Target, a DUF4873 domain-containing protein from Actinocorallia: MKSEAVGPSESDPGSSASMSASIEGKRTVYATIKFVKKVDVFAAGPGNSPVYWRGQFGKGDEREVLWPDVDVTIGDSAAVQVKVDGKAIELPSGKITISFVKGSAKARSVES

Starting design, a 78-residue minibinder: SEREREYRRISRFLRRIRRLIRRGKASKEEIKRLFERMYDSLKSERAKENVKHFLIFYEQDDPEFYEALDNVPEEEEQ

The two are predicted to dock like this:
């Protein structure tokens, strides 16, 4: 009886099936960050939530930006090389925050 | 802002998901339904897309899901 719309566990009142069908998407990498020396890093969504990574990264580390709205604070921009769409981006010197919004990135200095 | 409030809701939601996974109390299907309800409750398109990416990683057993889940604070930061 309960085809797609009936039965105890096949009932999806919230259009869950529609989201599930669209989730067959690929893993999207919006940007890459390569670390060339030790530096403190904090990555989170706007307003510092959720937190994706925090800690000290160093030479040989890489991180991929996998969410569409991420702010990455890097203690010293000289410690990283950042690519968006395979192209390196220019960074201000010193401590910076990079706001990644899907395929775009805007870097700013953190100090006044 | 409204988007920042929704991102804080996502963070609290992920803390709940982490607890459920660590306790072994919820099936994969139950967790998927919780993600779908969270997705539907959000208004901002970027917040919805954020939750969608988390569910994609969860369903694919992507290590990035578990790394991000482990970084969620136990309490909200001030």
């Amino acid at each position: 009886m309960k085809s797609e719309a009936v039965g105890p566990s096949e009932s999806d009142p919230g259009s869950s099936a529609s989201m599930s069908a669209s989730i067959e998407g690929k893993r999207t990498v919006y940007a890459t960050i390569k670390f060339v020396k030790k530096v403190d890093v904090f990555a989170a969504g706007p307003g510092n939530s959720p937190v994706y990574w925090r800690g000290q990264f160093g030479k040989g580390d890489e991180r991929e930006v996998l969410w569409p709205d991420v702010d990455v604070t890097i203690g010293d921009s000289a410690a990283v090389q950042v690519k968006v769409d395979g192209k390196a981006i220019e960074l201000p010197s010193g401590k910076i925050t990079i706001s990644f919004v899907k395929g775009s990135a805007k870097a700013r200095s953190v100090e006044s | 802002s409204e988007r920042e409030r929704e991102y804080r809701r996502i963070s609290r939601f992920l803390r709940r998901i982490r607890r459920l996974i660590r306790r072994g109390k919820a099936s994969k299907e139950e967790i998927k339904r919780l993600f779908e309800r969270m997705y539907d409750s959000l208004k901002s398109e970027r917040a919805k897309e954020n939750v969608k990416h988390f569910l994609i990683f969860y369903e694919q057993d992507d290590p990035e899901f578990y790394e991000a889940l482990d970084n969620v604070p136990e309490e909200e930061e001030q």

The site is built largely from the target's strands and loops. In the starting design, binder helix 1 lies against the target loop carrying P46, G47 and P50, and reaches D69. Helix 2 meets target M19 and S20. Helices 3 and 4 cover target I23, Y30, Y52, L66, W67 and P68, with the arginines R27 and R63 at the edge. All structures and outcomes are computed, not measured, and the effect of each replacement is inferred from the modelled interface.

## Mutant 1: I10L

In the model, I10L appears to compromise binding. Binder I10, in helix 1, only grazes target P50, and with leucine the complex can no longer be placed reliably. The residues are equal in size and both nonpolar, so side-chain shape may matter, although the marginal original contact explains little. I10 stays.

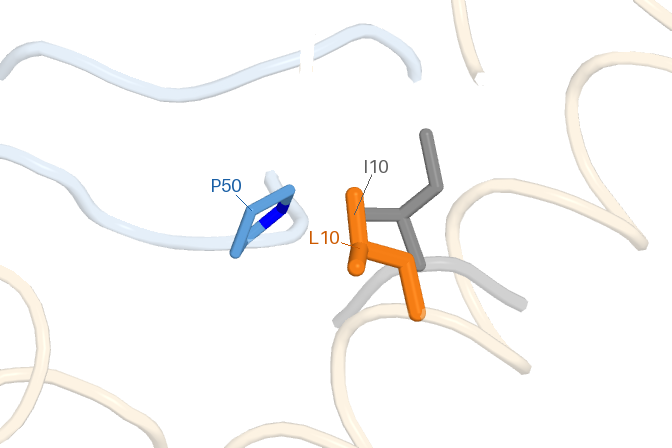
I10L near target P50, with the old side chain in gray, the new one in orange and target residues in blue. Dashes in these pictures mark polar contacts in a single prediction; the discussion ignores those that don't recur across predictions.

## Mutant 2: I56L

When I56L is introduced into helix 3, predicted binding improves. Leucine keeps the isoleucine's contact with target I23 and also touches G25. Elsewhere, binder K52 meets target M19, binder H53 meets target W67, and binder A68 meets target Y52. Leucine is equally nonpolar but better suited to a helix, which may help helix 3 settle against the target. This mutant becomes the best design so far.

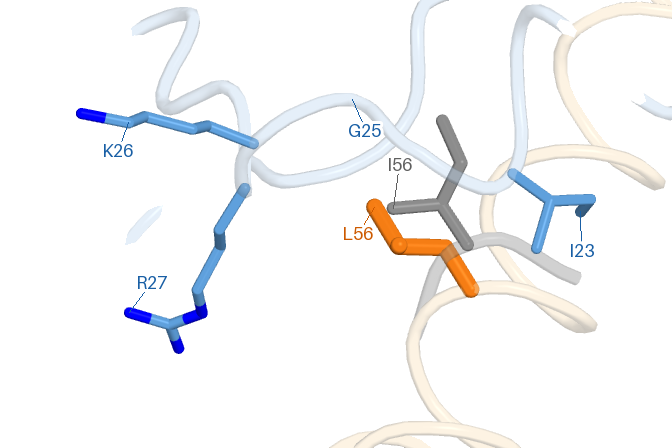
I56L with target I23, G25, K26 and R27.

## Mutant 3: N50T

Following N50T, modelled binding is enhanced. Binder N50, in helix 3, forms a hydrogen bond with target Y52, whereas threonine rests against target W67. Binder E49 loses touch with target P68. A small, partly nonpolar side chain may suit these aromatic surroundings better than an amide does, even at the cost of a hydrogen bond. T50 is carried forward alongside L56.

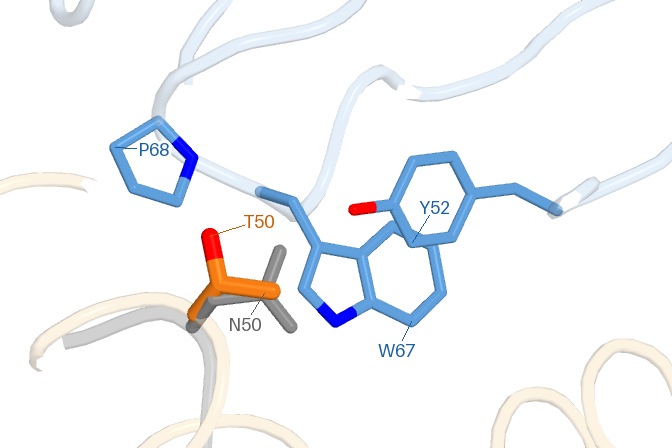
N50T with target Y52, W67 and P68.

## Mutant 4: E64D

E64D, in binder helix 4, is expected to lower affinity. The glutamate forms a salt bridge with target R63 and lies against L66. Aspartate keeps the L66 contact but pairs with target R27 instead, and sits close to the like charge of the target's own E64. The shorter side chain probably puts its carboxylate in a less favorable spot, so the glutamate is retained.

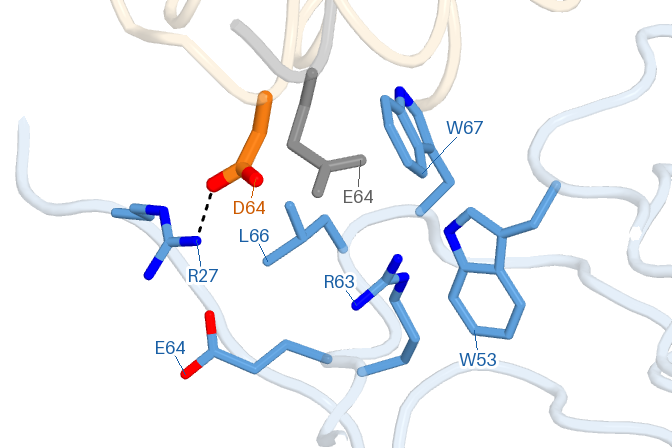
Binder E64D with target R27, W53, R63, E64, L66 and W67.

## Mutant 5: H53Y

The predicted effect of H53Y is likely neutral. Binder H53, in helix 3, hydrogen-bonds to target Y30 and leans on W67. Tyrosine does both and adds nonpolar contact with Y30 and P68, while binder S11 gains a hydrogen bond to target S49. Either polar ring seems able to fill this role, and the additions bring no clear benefit. H53 is kept.

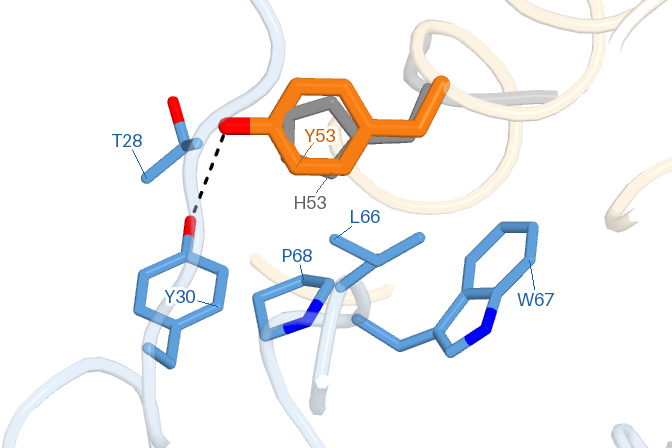
H53Y with target T28, Y30, L66, W67 and P68.

## Mutant 6: L56I

The reversion L56I is predicted to fall behind the best design so far. In this comparison leucine touches only target I23, while isoleucine touches both I23 and G25. The G25 contact seen in mutant 2 is therefore unlikely to explain leucine's advantage, and its shape or helical preference is a more plausible cause. L56 remains.

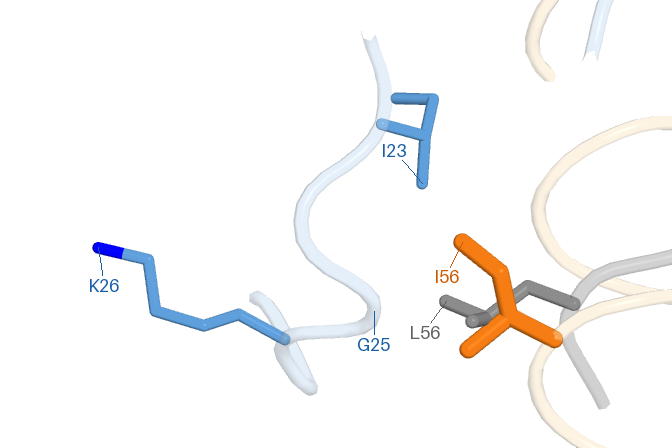
L56I with target I23, G25 and K26.

## Mutant 7: S11L

In the model, S11L appears to compromise binding severely. Binder S11, in helix 1, sits against target P50, and the leucine mutant yields no trustworthy bound arrangement. With no new contacts to inspect, the cause is uncertain, but there may be too little room for a large side chain so close to the target loop. Serine is retained.

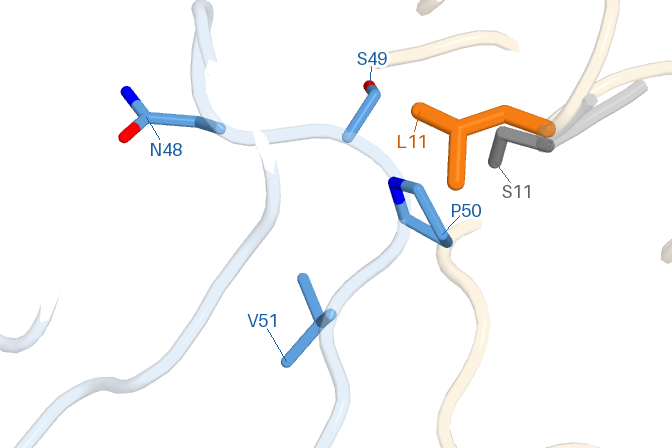
S11L laid onto the earlier design's pose, with target N48, S49, P50 and V51.

## Mutant 8: Y7K

With Y7K in helix 1, predicted binding declines sharply. The tyrosine lies against target P46 and D69 and hydrogen-bonds to D69. Lysine does not pair with that aspartate, and instead bonds to the P46 backbone and touches S49. Binder R3 also loses its salt bridge to D69, and binder E4 leaves target P46 and G47. New hydrogen bonds from binder E64 to target W53 and W67 do not compensate. The rigid ring and its hydroxyl probably anchor this end of the helix, and Y7 stays.

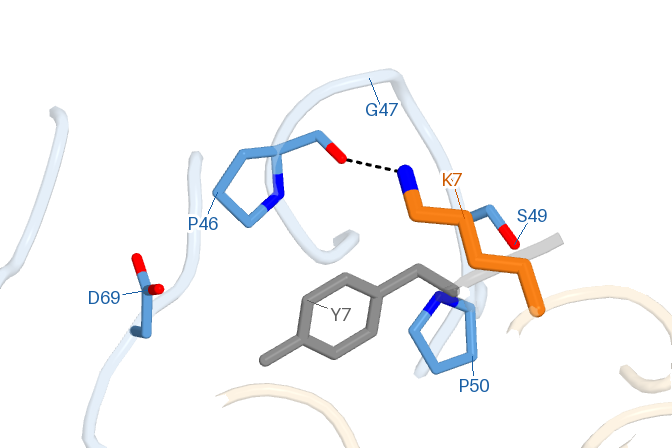
Y7K with target P46, G47, S49, P50 and D69.

## Mutant 9: K52H

Following K52H, modelled binding is essentially unaltered. At this helix 3 position, lysine and histidine both rest against target M19 and I23. Neighboring binder H53 gains contact with target Y30 and a hydrogen bond to the L66 backbone, without evident benefit. Lysine has no salt bridge to lose here, which may be why its charge is dispensable. The replacement is not adopted.

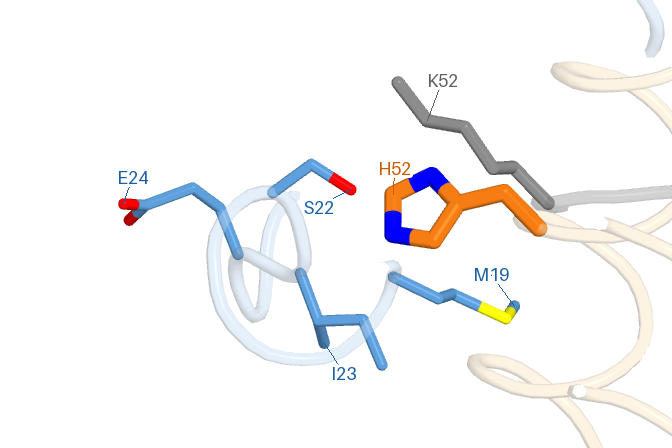
K52H with target M19, S22, I23 and E24.

## Mutant 10: R46H

R46H is expected to leave affinity about where it is. Binder R46, in helix 3, forms a salt bridge with target D69 and touches V101. Histidine gives up both and lies against target P68 and K102. Either the new contacts offset the loss or this ion pair contributes little. The best design so far keeps R46.

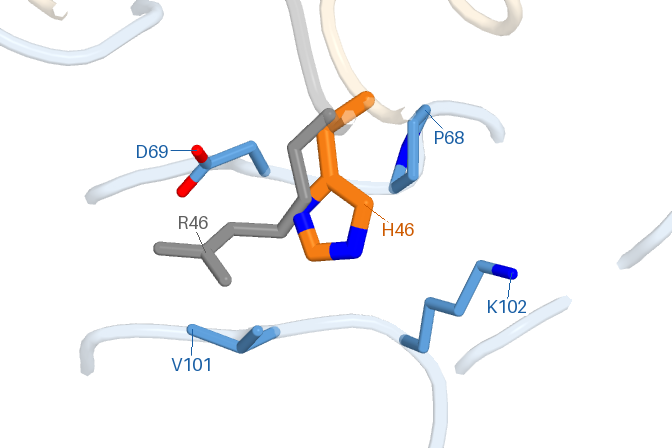
R46H with target P68, D69, V101 and K102.

## Mutant 11: E36K

The predicted effect of E36K is strongly negative. Binder E36, in helix 2, hydrogen-bonds to target S16 and touches M19, and lysine keeps only the M19 contact. In helix 3, binder T50 parts from target W67 and binder L55 from target I23. Reversing the charge may disturb how the helices sit, since the lost hydrogen bond alone seems too little to explain so large a drop. E36 is retained.

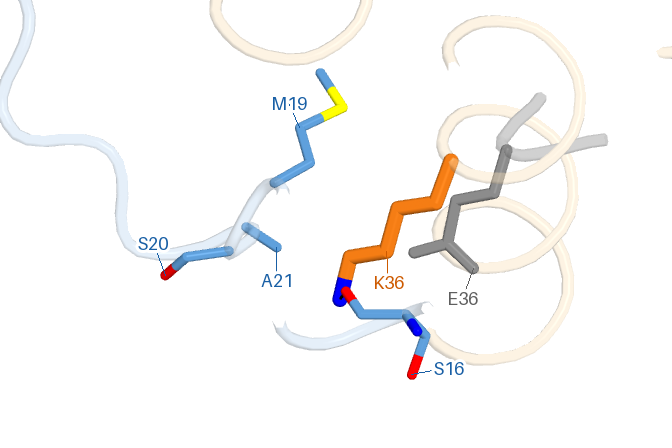
E36K with target S16, M19, S20 and A21.

## Mutant 12: E64L

Binder E64L is predicted to come out far behind the best design so far. Leucine preserves the contact with target L66 but cannot form the salt bridge to R63, and binder H53 loses its contact with target W67. Together with E64D, this suggests that the position needs both a negative charge and the reach of glutamate. The replacement is discarded.

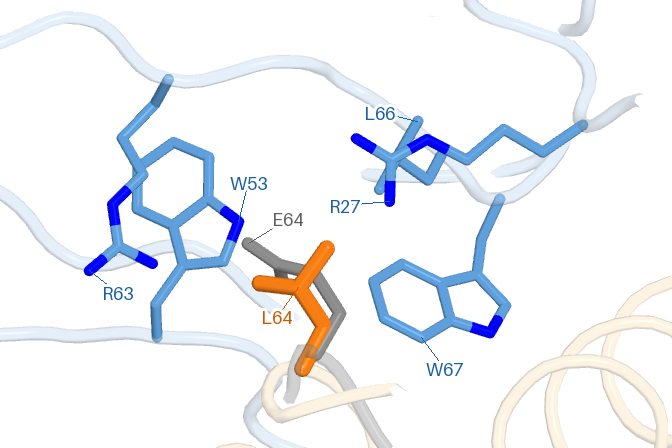
E64L with target R27, W53, R63, L66 and W67.

## Mutant 13: R3L

In the model, R3L appears to boost binding. Binder R3, near the start of helix 1, touches target P46 and forms a salt bridge with D69, and leucine keeps only the proline contact. Binder Y7 now reaches target S49, binder E49 regains target P68, and binder E64 hydrogen-bonds to target W67. Binder E49 loses a salt bridge to target K102, and binder T50 leaves W67. A nonpolar side chain may suit the proline ring better, and exposed ion pairs are often worth little in water. L3 joins T50 and L56 in the best design so far.

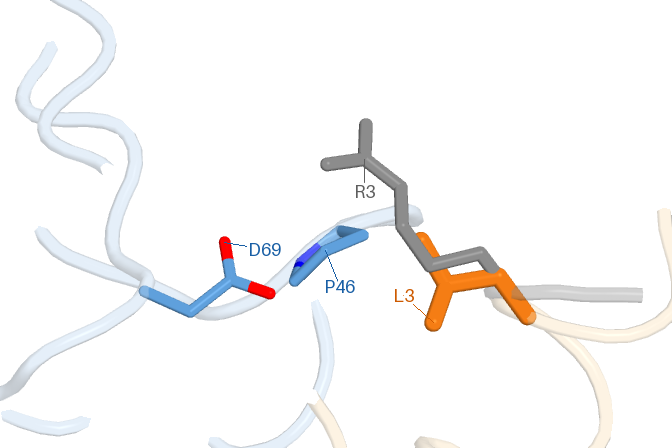
R3L with target P46 and D69.

## Mutant 14: L56F

When L56F is introduced, predicted binding declines. In the current design, binder L56 only brushes target G25 and K26, whereas phenylalanine presses against I23, G25, K26 and R27. The broader contact does not help, perhaps because a bulky ring fits poorly along this largely polar loop. Leucine is kept.

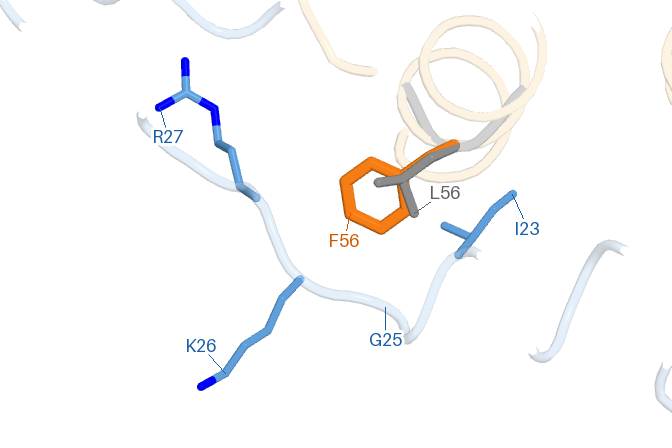
L56F with target I23, G25, K26 and R27, the old binder laid onto the new pose.

## Mutant 15: L56Q

Following L56Q, modelled binding is greatly reduced. Glutamine loses even leucine's light contact with target G25 and K26, and finds no lasting partner. Helix 4 also changes its hold: binder E64 loses its bonds to target R63 and W67, binder A68 moves from target Y52 to W67, and binder N71 and P73 gain contact with target Y52 and V51, respectively. Glutamine is comfortable in helices, so leucine's nonpolar character probably matters too, perhaps by positioning the surrounding binder structure. L56 stays.

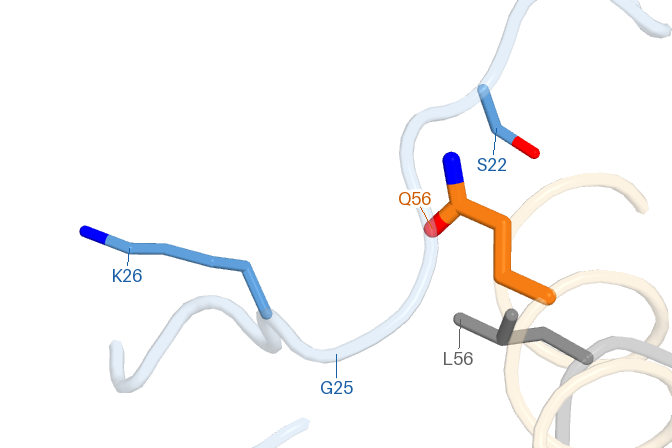
L56Q with target S22, G25 and K26.

## Mutant 16: F54Q

F54Q is expected to lower affinity substantially. Binder F54, in helix 3, nestles against target P50, Y52 and W67, but glutamine touches only W67. Binder Y7 also loses its hold on target P50 and D69, including the hydrogen bond. The phenyl ring probably fills a hydrophobic patch that a flexible amide cannot, and may steady helix 1 as well. F54 is retained.

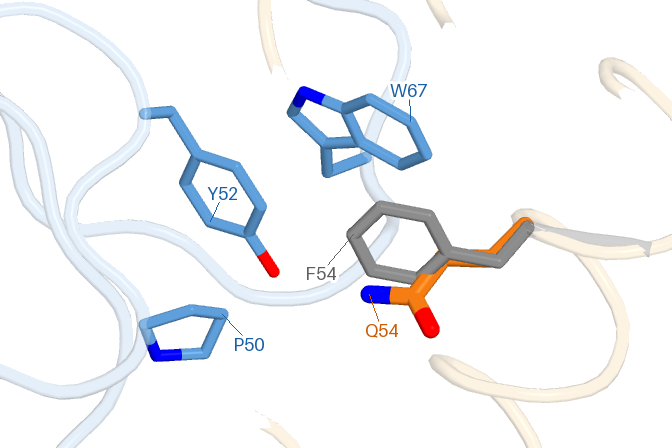
F54Q with target P50, Y52 and W67, the old binder laid onto the new pose.

## Mutant 17: I10V

The predicted effect of I10V is strongly negative. Binder I10 now rests against target P50, which the shorter valine fails to contact consistently. Binder F54 also loses P50, and binder E64 loses its bonds to target R63 and W67, while binder A68 and P73 pick up target W67 and V51, respectively. Since leucine also fares poorly here, both the length and the branching of isoleucine seem to matter. I10 is kept.

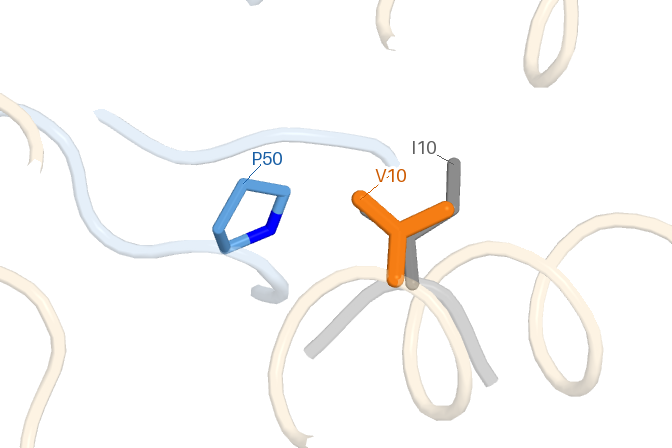
I10V near target P50.

## Mutant 18: E64L

Made again, now with L3 present, E64L is predicted to come out far behind the best design so far. Leucine still touches target L66 but forfeits the salt bridge to R63 and the hydrogen bond to W67. Binder H53 shifts from target W67 toward Y30 and the L66 backbone, and binder A68 leaves target Y52. Nonpolar contact again seems unable to replace the carboxylate's interactions, and E64 stays.

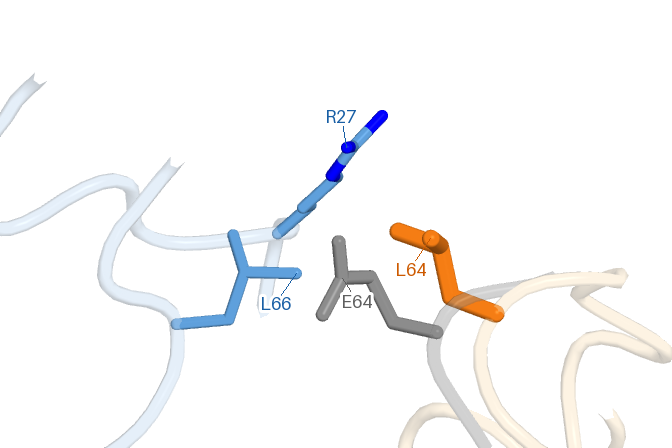
E64L with target R27 and L66, the old binder laid onto the new pose.

## Final design and preferences of the target

The best design overall is mutant 13, which carries R3L, N50T and I56L. Its interface is modelled with confidence, and it is predicted to bind far better than the starting design.

Final sequence: SELEREYRRISRFLRRIRRLIRRGKASKEEIKRLFERMYDSLKSERAKETVKHFLLFYEQDDPEFYEALDNVPEEEEQ

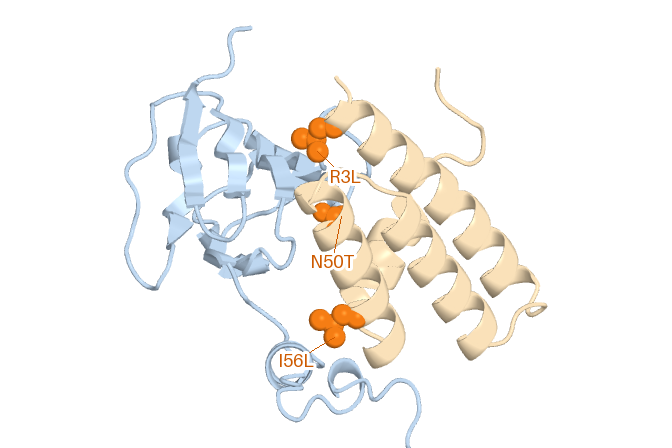
The final complex, with the target in pale blue, the binder in pale orange and the side chains that differ from the start as orange spheres.

The predictions favor a binder that closely fits the patch formed by target P50, Y52 and W67. This calls for an aromatic ring at binder position 54, isoleucine at 10 and a small residue such as serine at 11. Tyrosine at binder position 7 spans the target's P46–P50 loop and hydrogen-bonds to D69, and leucine is preferred to arginine at 3, beside target P46. In helix 4, glutamate at 64 supplies the charge and length to engage target R63 and W67.

The predictions also favor threonine over asparagine at binder position 50, leucine at 56 and glutamate over lysine at 36. None of these holds a firm target contact in the final model, so their effects may be indirect. Histidine or tyrosine serves at 53, opposite target Y30, and histidine is tolerated at 46 and 52. The changes to avoid, by these predictions, are added bulk at 11, reshaping of I10, flexible polar replacements for Y7, F54 or L56, a large ring at 56, charge reversal at 36, and shortening or neutralizing binder E64.